# Fitting a nanobody to the helical face of an SCP-2 family protein

A patch of exposed hydrocarbon offers a binder plenty of surface to bury but little guidance on orientation, because nonpolar contacts are far less directional than hydrogen bonds. That was the problem posed by this site on an SCP-2 sterol transfer family protein from Micromonosporaceae, where helices presented aromatic and aliphatic side chains among polar and charged neighbours. All structures and binding outcomes described here were computed predictions, and none was measured in an experiment.

Target sequence: MSHAADDDIEAFFDRVARFGYEPRLERTSGTMRFEIFDDQRADQETDHWLVTFSRGHLDASRGQHPADTVIRIDRATFRDLITGRANMVENWLRNRVQAFGAPTLLFQFWLIPGLFPGPPDADHPRDFVRRARR

Starting nanobody (VHH) sequence: QVKLEESGGGLVQAGRSLRLSCAASEHTFSNYIMGWFRQAPGKERESVAVISGDGSLISYADSVKGRFTISRDNAKKTLYLQMNSLKPEDTAVYYCAAVNLYDPSDKSWGQGTQVTVSS

A model of the two together, with the target as the first chain:
Amino acid sequence: MSHAADDDIEAFFDRVARFGYEPRLERTSGTMRFEIFDDQRADQETDHWLVTFSRGHLDASRGQHPADTVIRIDRATFRDLITGRANMVENWLRNRVQAFGAPTLLFQFWLIPGLFPGPPDADHPRDFVRRARR
Amino acid sequence: QVKLEESGGGLVQAGRSLRLSCAASEHTFSNYIMGWFRQAPGKERESVAVISGDGSLISYADSVKGRFTISRDNAKKTLYLQMNSLKPEDTAVYYCAAVNLYDPSDKSWGQGTQVTVSS
């Protein structure tokens, strides 16, 4: 019995819950629930993660709670997004990420500096992996 | 729904520059997150660059960082891609894309513009 397969997704939402405050979202409140499914697995179990925005403060919890927007996404695509191997706009346009409700919170969430994808490049000496300035 | 029209593609020698434009039909252009994508023969379409509605947040593919610059002029309803130091590997059909942050059904691709970089 191994449950290690979902550790990266849980770790991501733990980071969201510990993120605290995003000043760019000070006027943003609402709820967004991720429905993360496995399209090739017979267990049919869908993971549910609620992200709460309260005037720029973030929280995350597991559970099938009511939400303003529900995001449906397969597990492999979600992993690619949280690791920076995939682009949210591309996957939205290809219908690999679908929303029931307005996608505003999803895209605001995705663009939070330091939340997606891997560690920011803060002028490291190699400069071979520099992040674009805003 | 938003309509997009790319222009500025063509044949160019390696090492040279090209600037693509994408004109949008909607007067509320700032409601859209925009991007440039490309598809080389035999390959899947890939992201090149994405820009937020107000232009403050930008993401680039690693293969184009430092060479390409995405920008937008919301007053002119136009998205741009400045492509410097072009390489034969940049040869592709380039598409612009738009997603309305307030209407999940309002999204589209442009028709594409061919960029061919000769060695």
């Amino acid at each position: 019995m191994s449950h290690a397969a979902d550790d990266d997704i849980e770790a991501f939402f733990d980071r969201v819950a510990r993120f605290g405050y995003e000043p760019r979202l000070e006027r943003t409140s609402g709820t967004m629930r991720f429905e993360i499914f496995d399209d090739q697995r017979a267990d049919q179990e869908t993971d549910h993660w609620l992200v709460t925005f309260s005037r720029g403060h973030l929280d995350a919890s597991r559970g099938q709670h009511p939400a303003d927007t529900v995001i449906r996404i397969d597990r492999a695509t979600f992993r690619d997004l949280i690791t920076g191997r995939a682009n949210m706009v591309e996957n939205w346009l290809r219908n690999r990420v679908q929303a029931f409700g307005a996608p505003t919170l999803l895209f605001q969430f995705w663009l939070i500096p330091g939340l997606f994808p891997g560690p920011p490049d803060a002028d490291h000496p190699r400069d071979f992996v520099r992040r674009a300035r805003r | 729904q938003v309509k997009l029209e790319e222009s500025g593609g063509g044949l160019v020698q390696a090492g040279r520059s090209l600037r693509l434009s994408c004109a949008a039909s909607e007067h509320t252009f700032s409601n859209y997150i925009m991007g440039w994508f490309r598809q080389a023969p035999g390959k899947e379409r890939e992201s090149v660059a994405v820009i937020s509605g107000d232009g403050s947040l930008i993401s680039y593919a690693d293969s184009v960082k430092g060479r390409f610059t995405i920008s937008r002029d919301n007053a002119k309803k136009t998205l741009y891609l400045q492509m410097n130091s072009l390489k034969p590997e940049d040869t592709a059909v380039y598409y612009c894309a738009a997603v309305n942050l307030y209407d999940p059904s309002d999204k589209s691709w442009g028709q594409g513009t061919q960029v061919t970089v000769s060695s």

Residues are numbered sequentially along each chain, without an antibody numbering scheme. In the starting model, the binder's framework and all three CDRs met the target, largely around target residues V89, W92, L93 and F107. Each candidate carried one replacement and was compared with the reference, the best design up to that point.

## CDR3 and the target surface around W92

The first candidate carried D103P in CDR3, where the aspartate had only grazed target P103. The replacement appeared severely detrimental to predicted binding and was discarded. The variant could not be placed on the target with confidence. Proline restricts the backbone and removes its amide hydrogen, so the likely cause was a change in the shape of the loop.

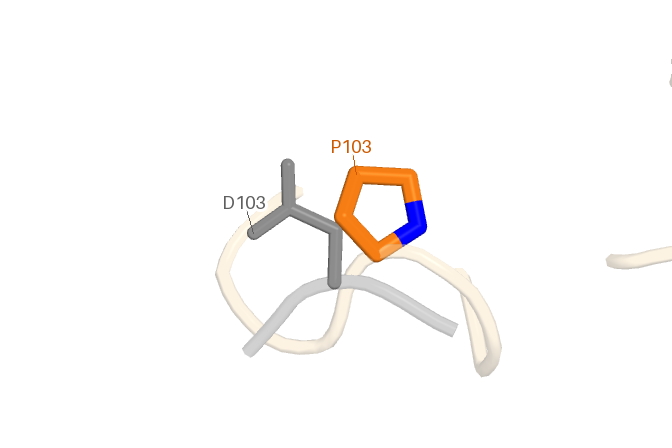
The D103P site, with no target residue near enough to draw; close-ups show the old side chain in gray, the new one in orange and any target residues in blue. Throughout, dashed lines are the polar contacts of just the one model drawn; some don't hold up in repeat predictions, and the text doesn't count them.

V99T altered a CDR3 valine that had rested against target W92, L93 and F107. The variant's predicted affinity was maintained, and the reference kept valine. In a shifted pose, threonine packed against target W92 and hydrogen-bonded to it but left the other two residues, while binder R45 came near the like charge of target R94. The new bond may have roughly offset the lost packing and the repulsion.

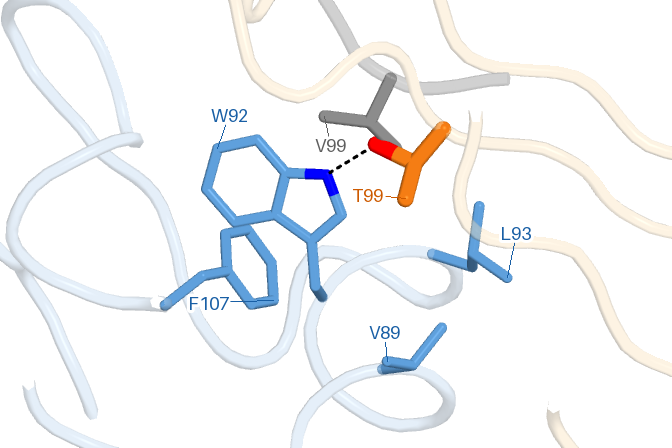
V99T beside target V89, W92, L93 and F107.

S105Y put a large aromatic side chain in place of a CDR3 serine that had no consistent contact with the target. Modelled binding surpassed that of the reference, and this candidate took its place. The tyrosine made no lasting contact either, but the pose moved: binder E44 formed a salt bridge with target R94, binder L57 reached target R24, and binder I33 left target V89. Any benefit at this stage therefore seemed to be indirect.

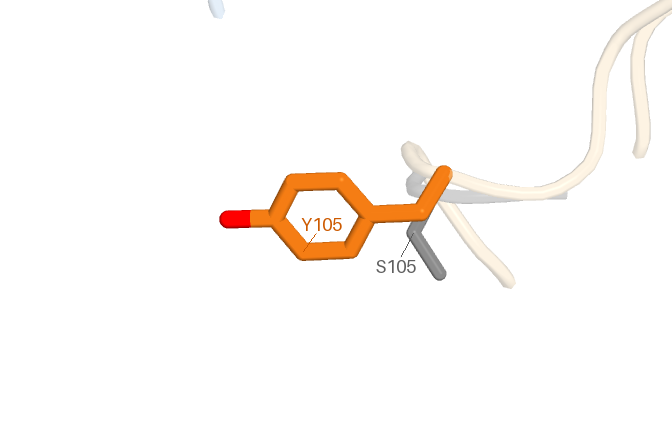
The S105Y site, with no target residue within drawing distance.

K107P replaced a CDR3 lysine that had lain against target W92 and L93, with hydrogen bonds to target N95 and the backbone of W92. With this replacement, predicted affinity fell steeply, so lysine stayed. No reliable bound arrangement emerged. Proline could not have supplied those hydrogen bonds, and its ring may also have distorted the backbone at the end of CDR3; this candidate alone could not separate the two effects.

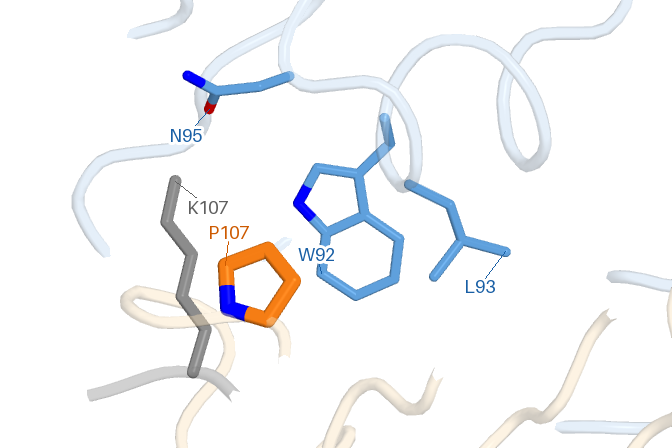
K107P with target W92, L93 and N95.

## CDR2 and the target surface around W110

V50A shortened a CDR2 valine that had touched target V89 and W110. It appeared strongly detrimental to computed binding and was not kept. The model no longer settled on a dependable complex. The valine's branched side chain probably filled space between these nonpolar residues that alanine's lone methyl group could not.

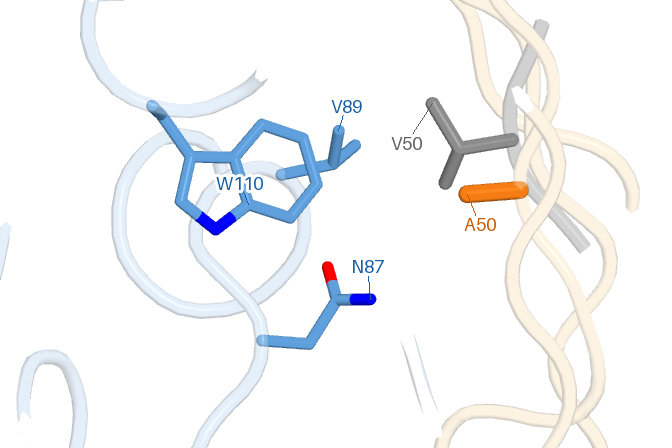
V50A near target N87, V89 and W110.

Further along CDR2, L57Y exchanged a leucine that had packed against target R24 and L111. The variant's predicted affinity increased, and L57Y joined S105Y in the reference. As the pose adjusted, tyrosine kept the contact with target L111 and met W110 instead of R24. A broad aromatic ring plausibly covered this hydrophobic surface better than leucine had, while its hydroxyl could tolerate exposure to water.

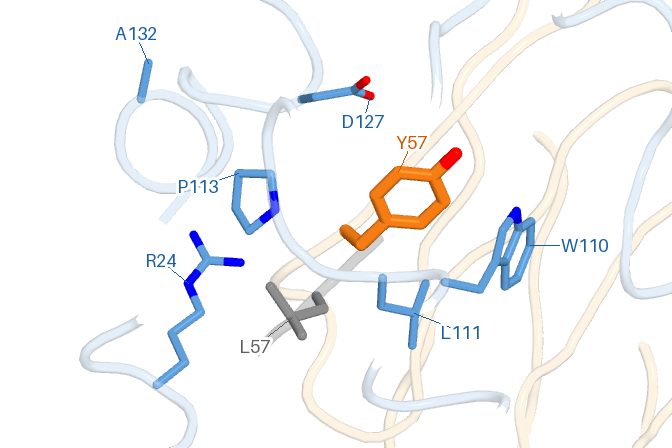
L57Y among target residues including R24, W110, L111 and P113.

## The base of CDR3 and the edge of CDR2

A97S added a hydroxyl at the base of CDR3, where alanine had made only glancing contact with target L93. Predicted binding trailed that of the reference, and alanine was retained. Serine still just brushed target L93, but the binder shifted. Its I33 gained target W92, L93 and F128, while its V99 lost target F107 and its P104 and K107 stopped packing against target W92. A polar group beside this greasy surface may have unsettled the way CDR3 was seated.

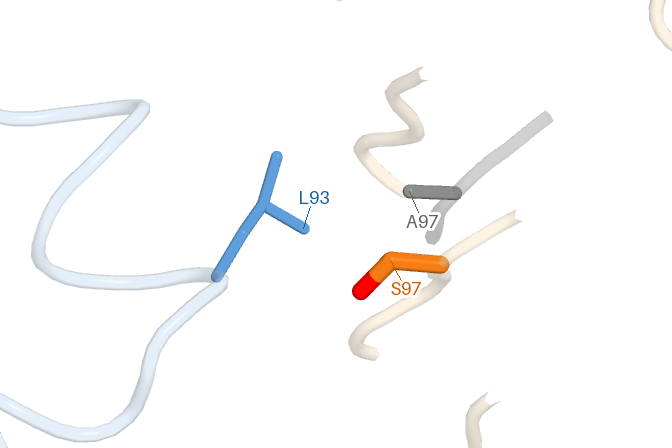
A97S next to target L93.

I58F enlarged a CDR2 isoleucine that had scarcely reached target R130. With phenylalanine there, the binder's computed affinity fell, and the candidate was set aside. The pose changed and the ring found no stable partner on the target. The contacts did not explain the loss, although the extra bulk may have been awkward to accommodate.

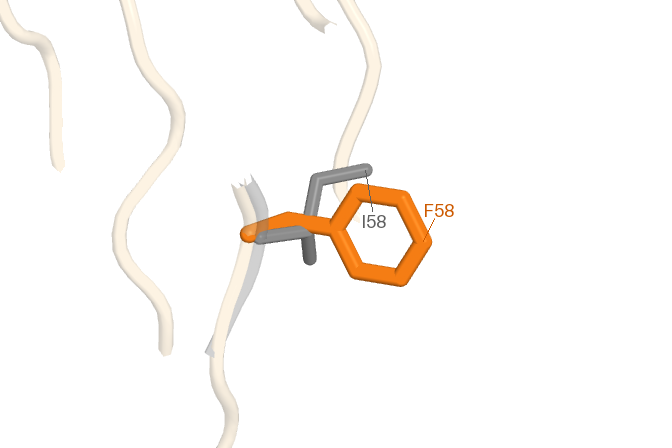
I58F, with the old binder laid onto the new pose and no target residue close enough to show.

K107H returned to the CDR3 lysine, which still packed against target W92 and L93 and hydrogen-bonded to target N95 and the W92 backbone. The replacement appeared highly beneficial to predicted binding, and the reference became L57Y/S105Y/K107H. Histidine kept only the packing against target L93. Elsewhere, binder S47 gained a backbone hydrogen bond with target E90, binder S59 met target P119, and binder Y102 met target Q108.

The lysine's hydrogen bonds were thus dispensable in the model, which made backbone distortion the likelier explanation for the proline result. A compact ring on an ordinary backbone may have let the rest of the binder settle more closely.

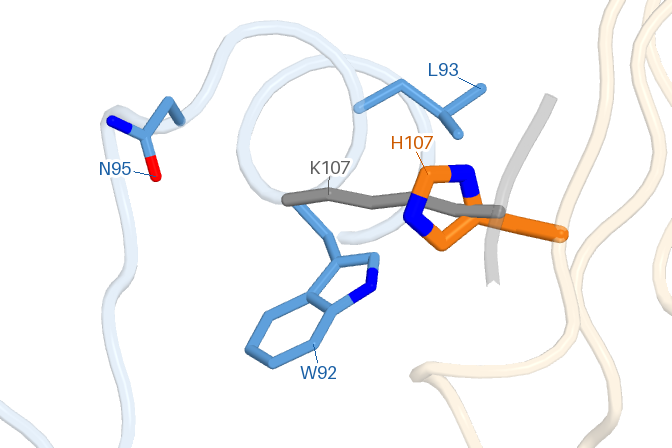
K107H alongside target W92, L93 and N95.

## The middle of CDR3 and the neighbouring loops

P104I replaced a CDR3 proline that had nestled against target W92, P103 and F107 and made a backbone hydrogen bond with W92. The variant's predicted affinity decreased sharply, and proline was kept. No trustworthy pose was found. Because isoleucine is also hydrophobic, the result suggested that this position depended on proline's compact shape or its hold on the backbone.

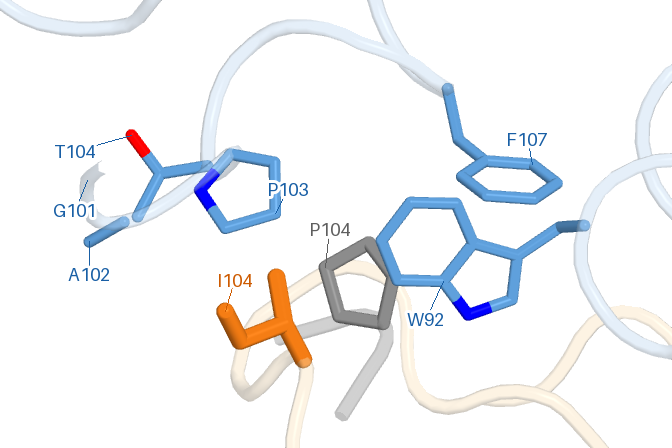
The P104I variant laid onto the earlier design's pose, near target residues including W92, P103, T104 and F107.

D54S removed a negative charge from CDR2, where the aspartate had been only marginally in contact with target R24. Modelled binding trailed that of the reference by a wide margin, so aspartate remained. Serine lay just within reach of target R126, and binder Y102 lost its contact with target Q108. These small changes did not account well for so large an effect. One possibility was that the aspartate attracted nearby target arginines, since charges can interact without close packing.

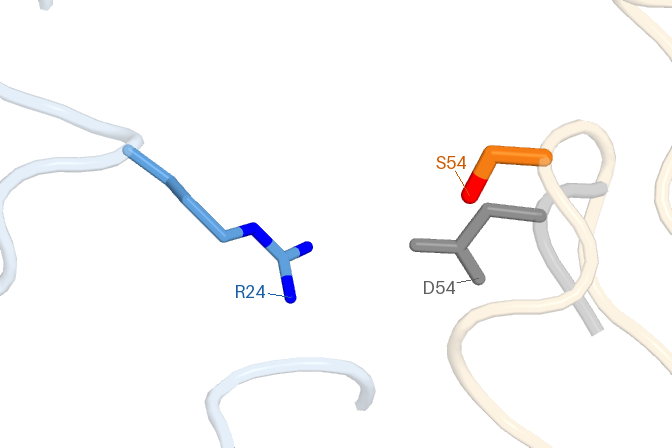
D54S with target R24.

N31D introduced a negative charge in CDR1, at an asparagine with no persistent target contact. With this replacement, predicted affinity stayed where it was, and the reference was unchanged. Aspartate likewise found no partner, so a side chain of similar size away from the interface probably had little to disturb.

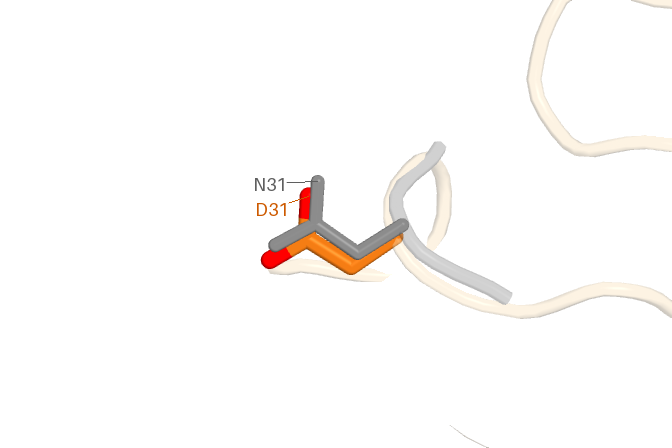
The N31D site, with no target residue near enough to appear.

L101E placed a charge in CDR3, where leucine had leaned on target F107 and Q108. It appeared inconsequential for predicted binding and was not carried forward. Glutamate made a backbone hydrogen bond with target Q108 and packed against target L111, while binder I33 traded target L111 for W110. Its methylene groups may have supplied enough nonpolar contact while the carboxylate remained in water.

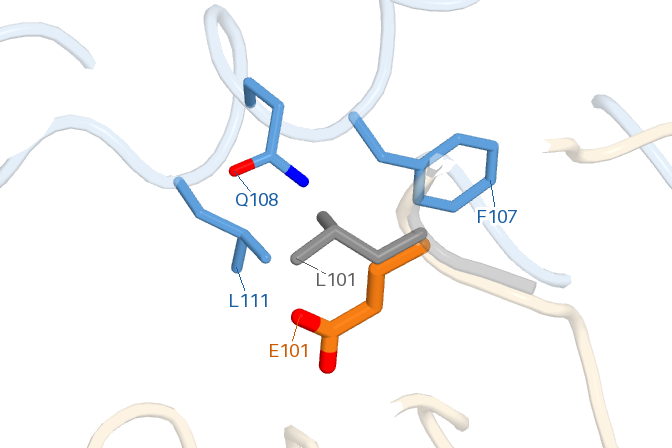
L101E beside target F107, Q108 and L111.

P104A put a small side chain in place of the proline that sat against target W92, P103 and F107. The variant's computed affinity decreased greatly, and it was dropped. In the altered pose, alanine only skimmed target A99, F100 and P103. Binder Y102 gained target T104, but binder I33 left target L111, binder E44 lost its salt bridge with target R94, and binder S47 lost its hydrogen bond to target N87. Since neither a larger nor a smaller nonpolar residue could stand in for it, proline probably both filled this niche and shaped the loop.

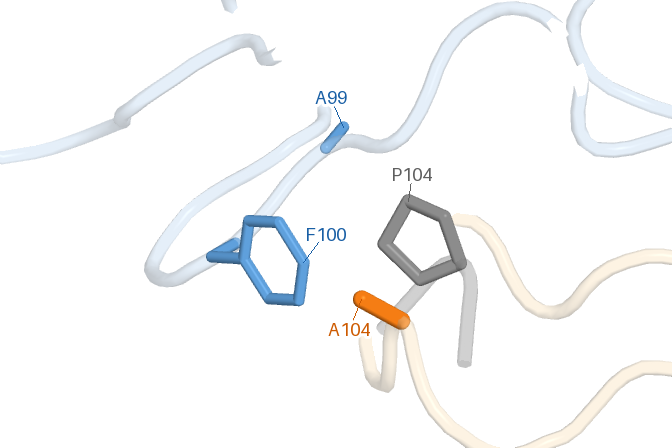
P104A near target A99 and F100, with the old binder laid onto the new pose.

## The CDR2 and CDR3 flanks of the interface

I58N made a CDR2 position polar, replacing an isoleucine that by now lightly brushed target P119. Predicted binding resembled that of the reference, which kept isoleucine. Asparagine formed no regular contact with the target. Hydrophobicity therefore seemed unnecessary here, and the earlier loss with phenylalanine more likely reflected its size or shape.

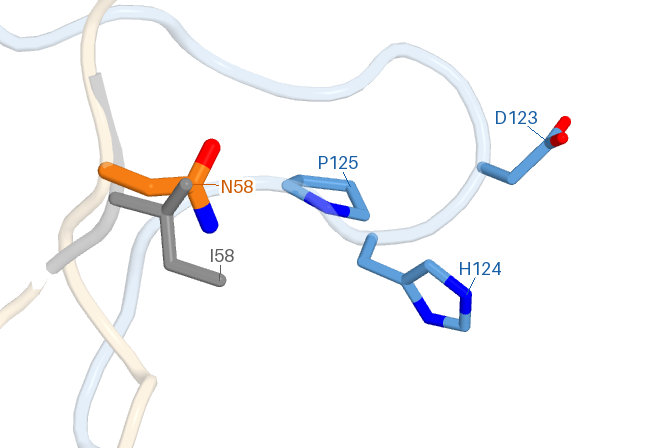
I58N with target D123, H124 and P125.

Y105V replaced the CDR3 tyrosine, which in the current reference lay against target W92 and P103 and hydrogen-bonded to the backbone of target A99. With valine, the binder's predicted affinity fell, so tyrosine stayed. Valine retained only the contact with target P103, presumably because it lacked both the reach of the ring and its hydroxyl. The tyrosine had made no steady contact when first introduced, but had acquired a direct role as the design changed around it.

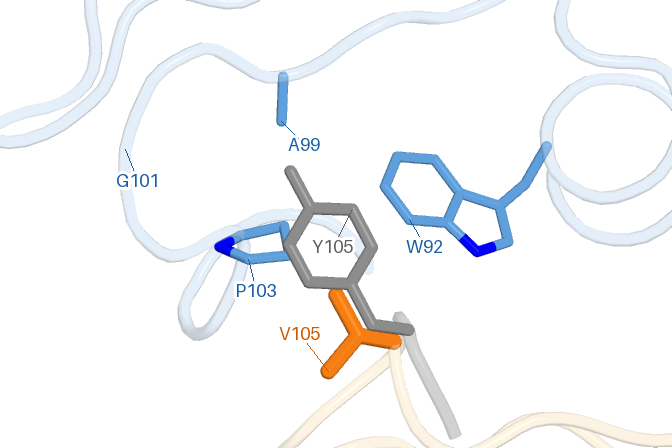
Y105V among target W92, A99, G101 and P103.

## The interface as a whole

The best design was L57Y/S105Y/K107H. It was predicted to bind far better than the starting nanobody, and its interface was modelled with confidence.

Final sequence: QVKLEESGGGLVQAGRSLRLSCAASEHTFSNYIMGWFRQAPGKERESVAVISGDGSYISYADSVKGRFTISRDNAKKTLYLQMNSLKPEDTAVYYCAAVNLYDPYDHSWGQGTQVTVSS

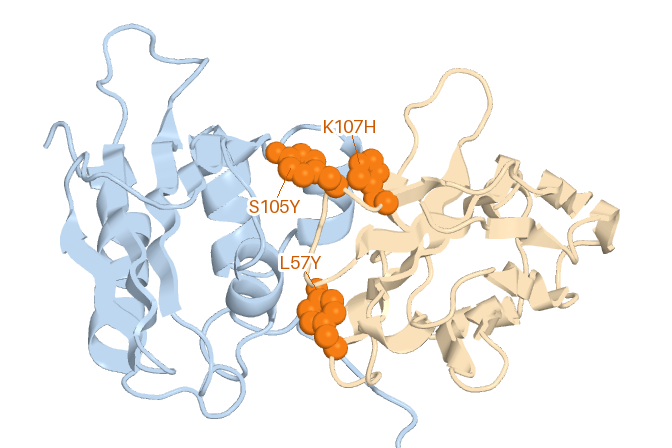
The whole final complex, with the target in pale blue, the binder in pale orange and the side chains changed by L57Y/S105Y/K107H as orange spheres.

The predictions favored a closely fitted nonpolar cover over target V89, W92, L93 and F107, supplied by binder I33, F37, V50, V99, P104 and W109. Of those tested, position 104 needed proline over isoleucine or alanine, and position 50 needed valine over alanine, whereas 99 tolerated threonine. Around this core, rings were preferred: tyrosine at binder position 57 against target W110, L111 and P119, tyrosine at 105 against target W92 and P103, and histidine at 107 against target L93. Binder E44 and S47 added polar links to target R94, N87 and E90, although neither was tested by replacement.

The predictions also favored keeping aspartate at binder position 54 and alanine at 97, despite their faint contacts, while allowing aspartate at 31, asparagine at 58 and glutamate at 101. The changes they argued against were a new proline at 103 or 107, loss of the proline at 104, shrinking the side chain at 50 or 105, serine at 54 or 97, and a bulky ring at 58.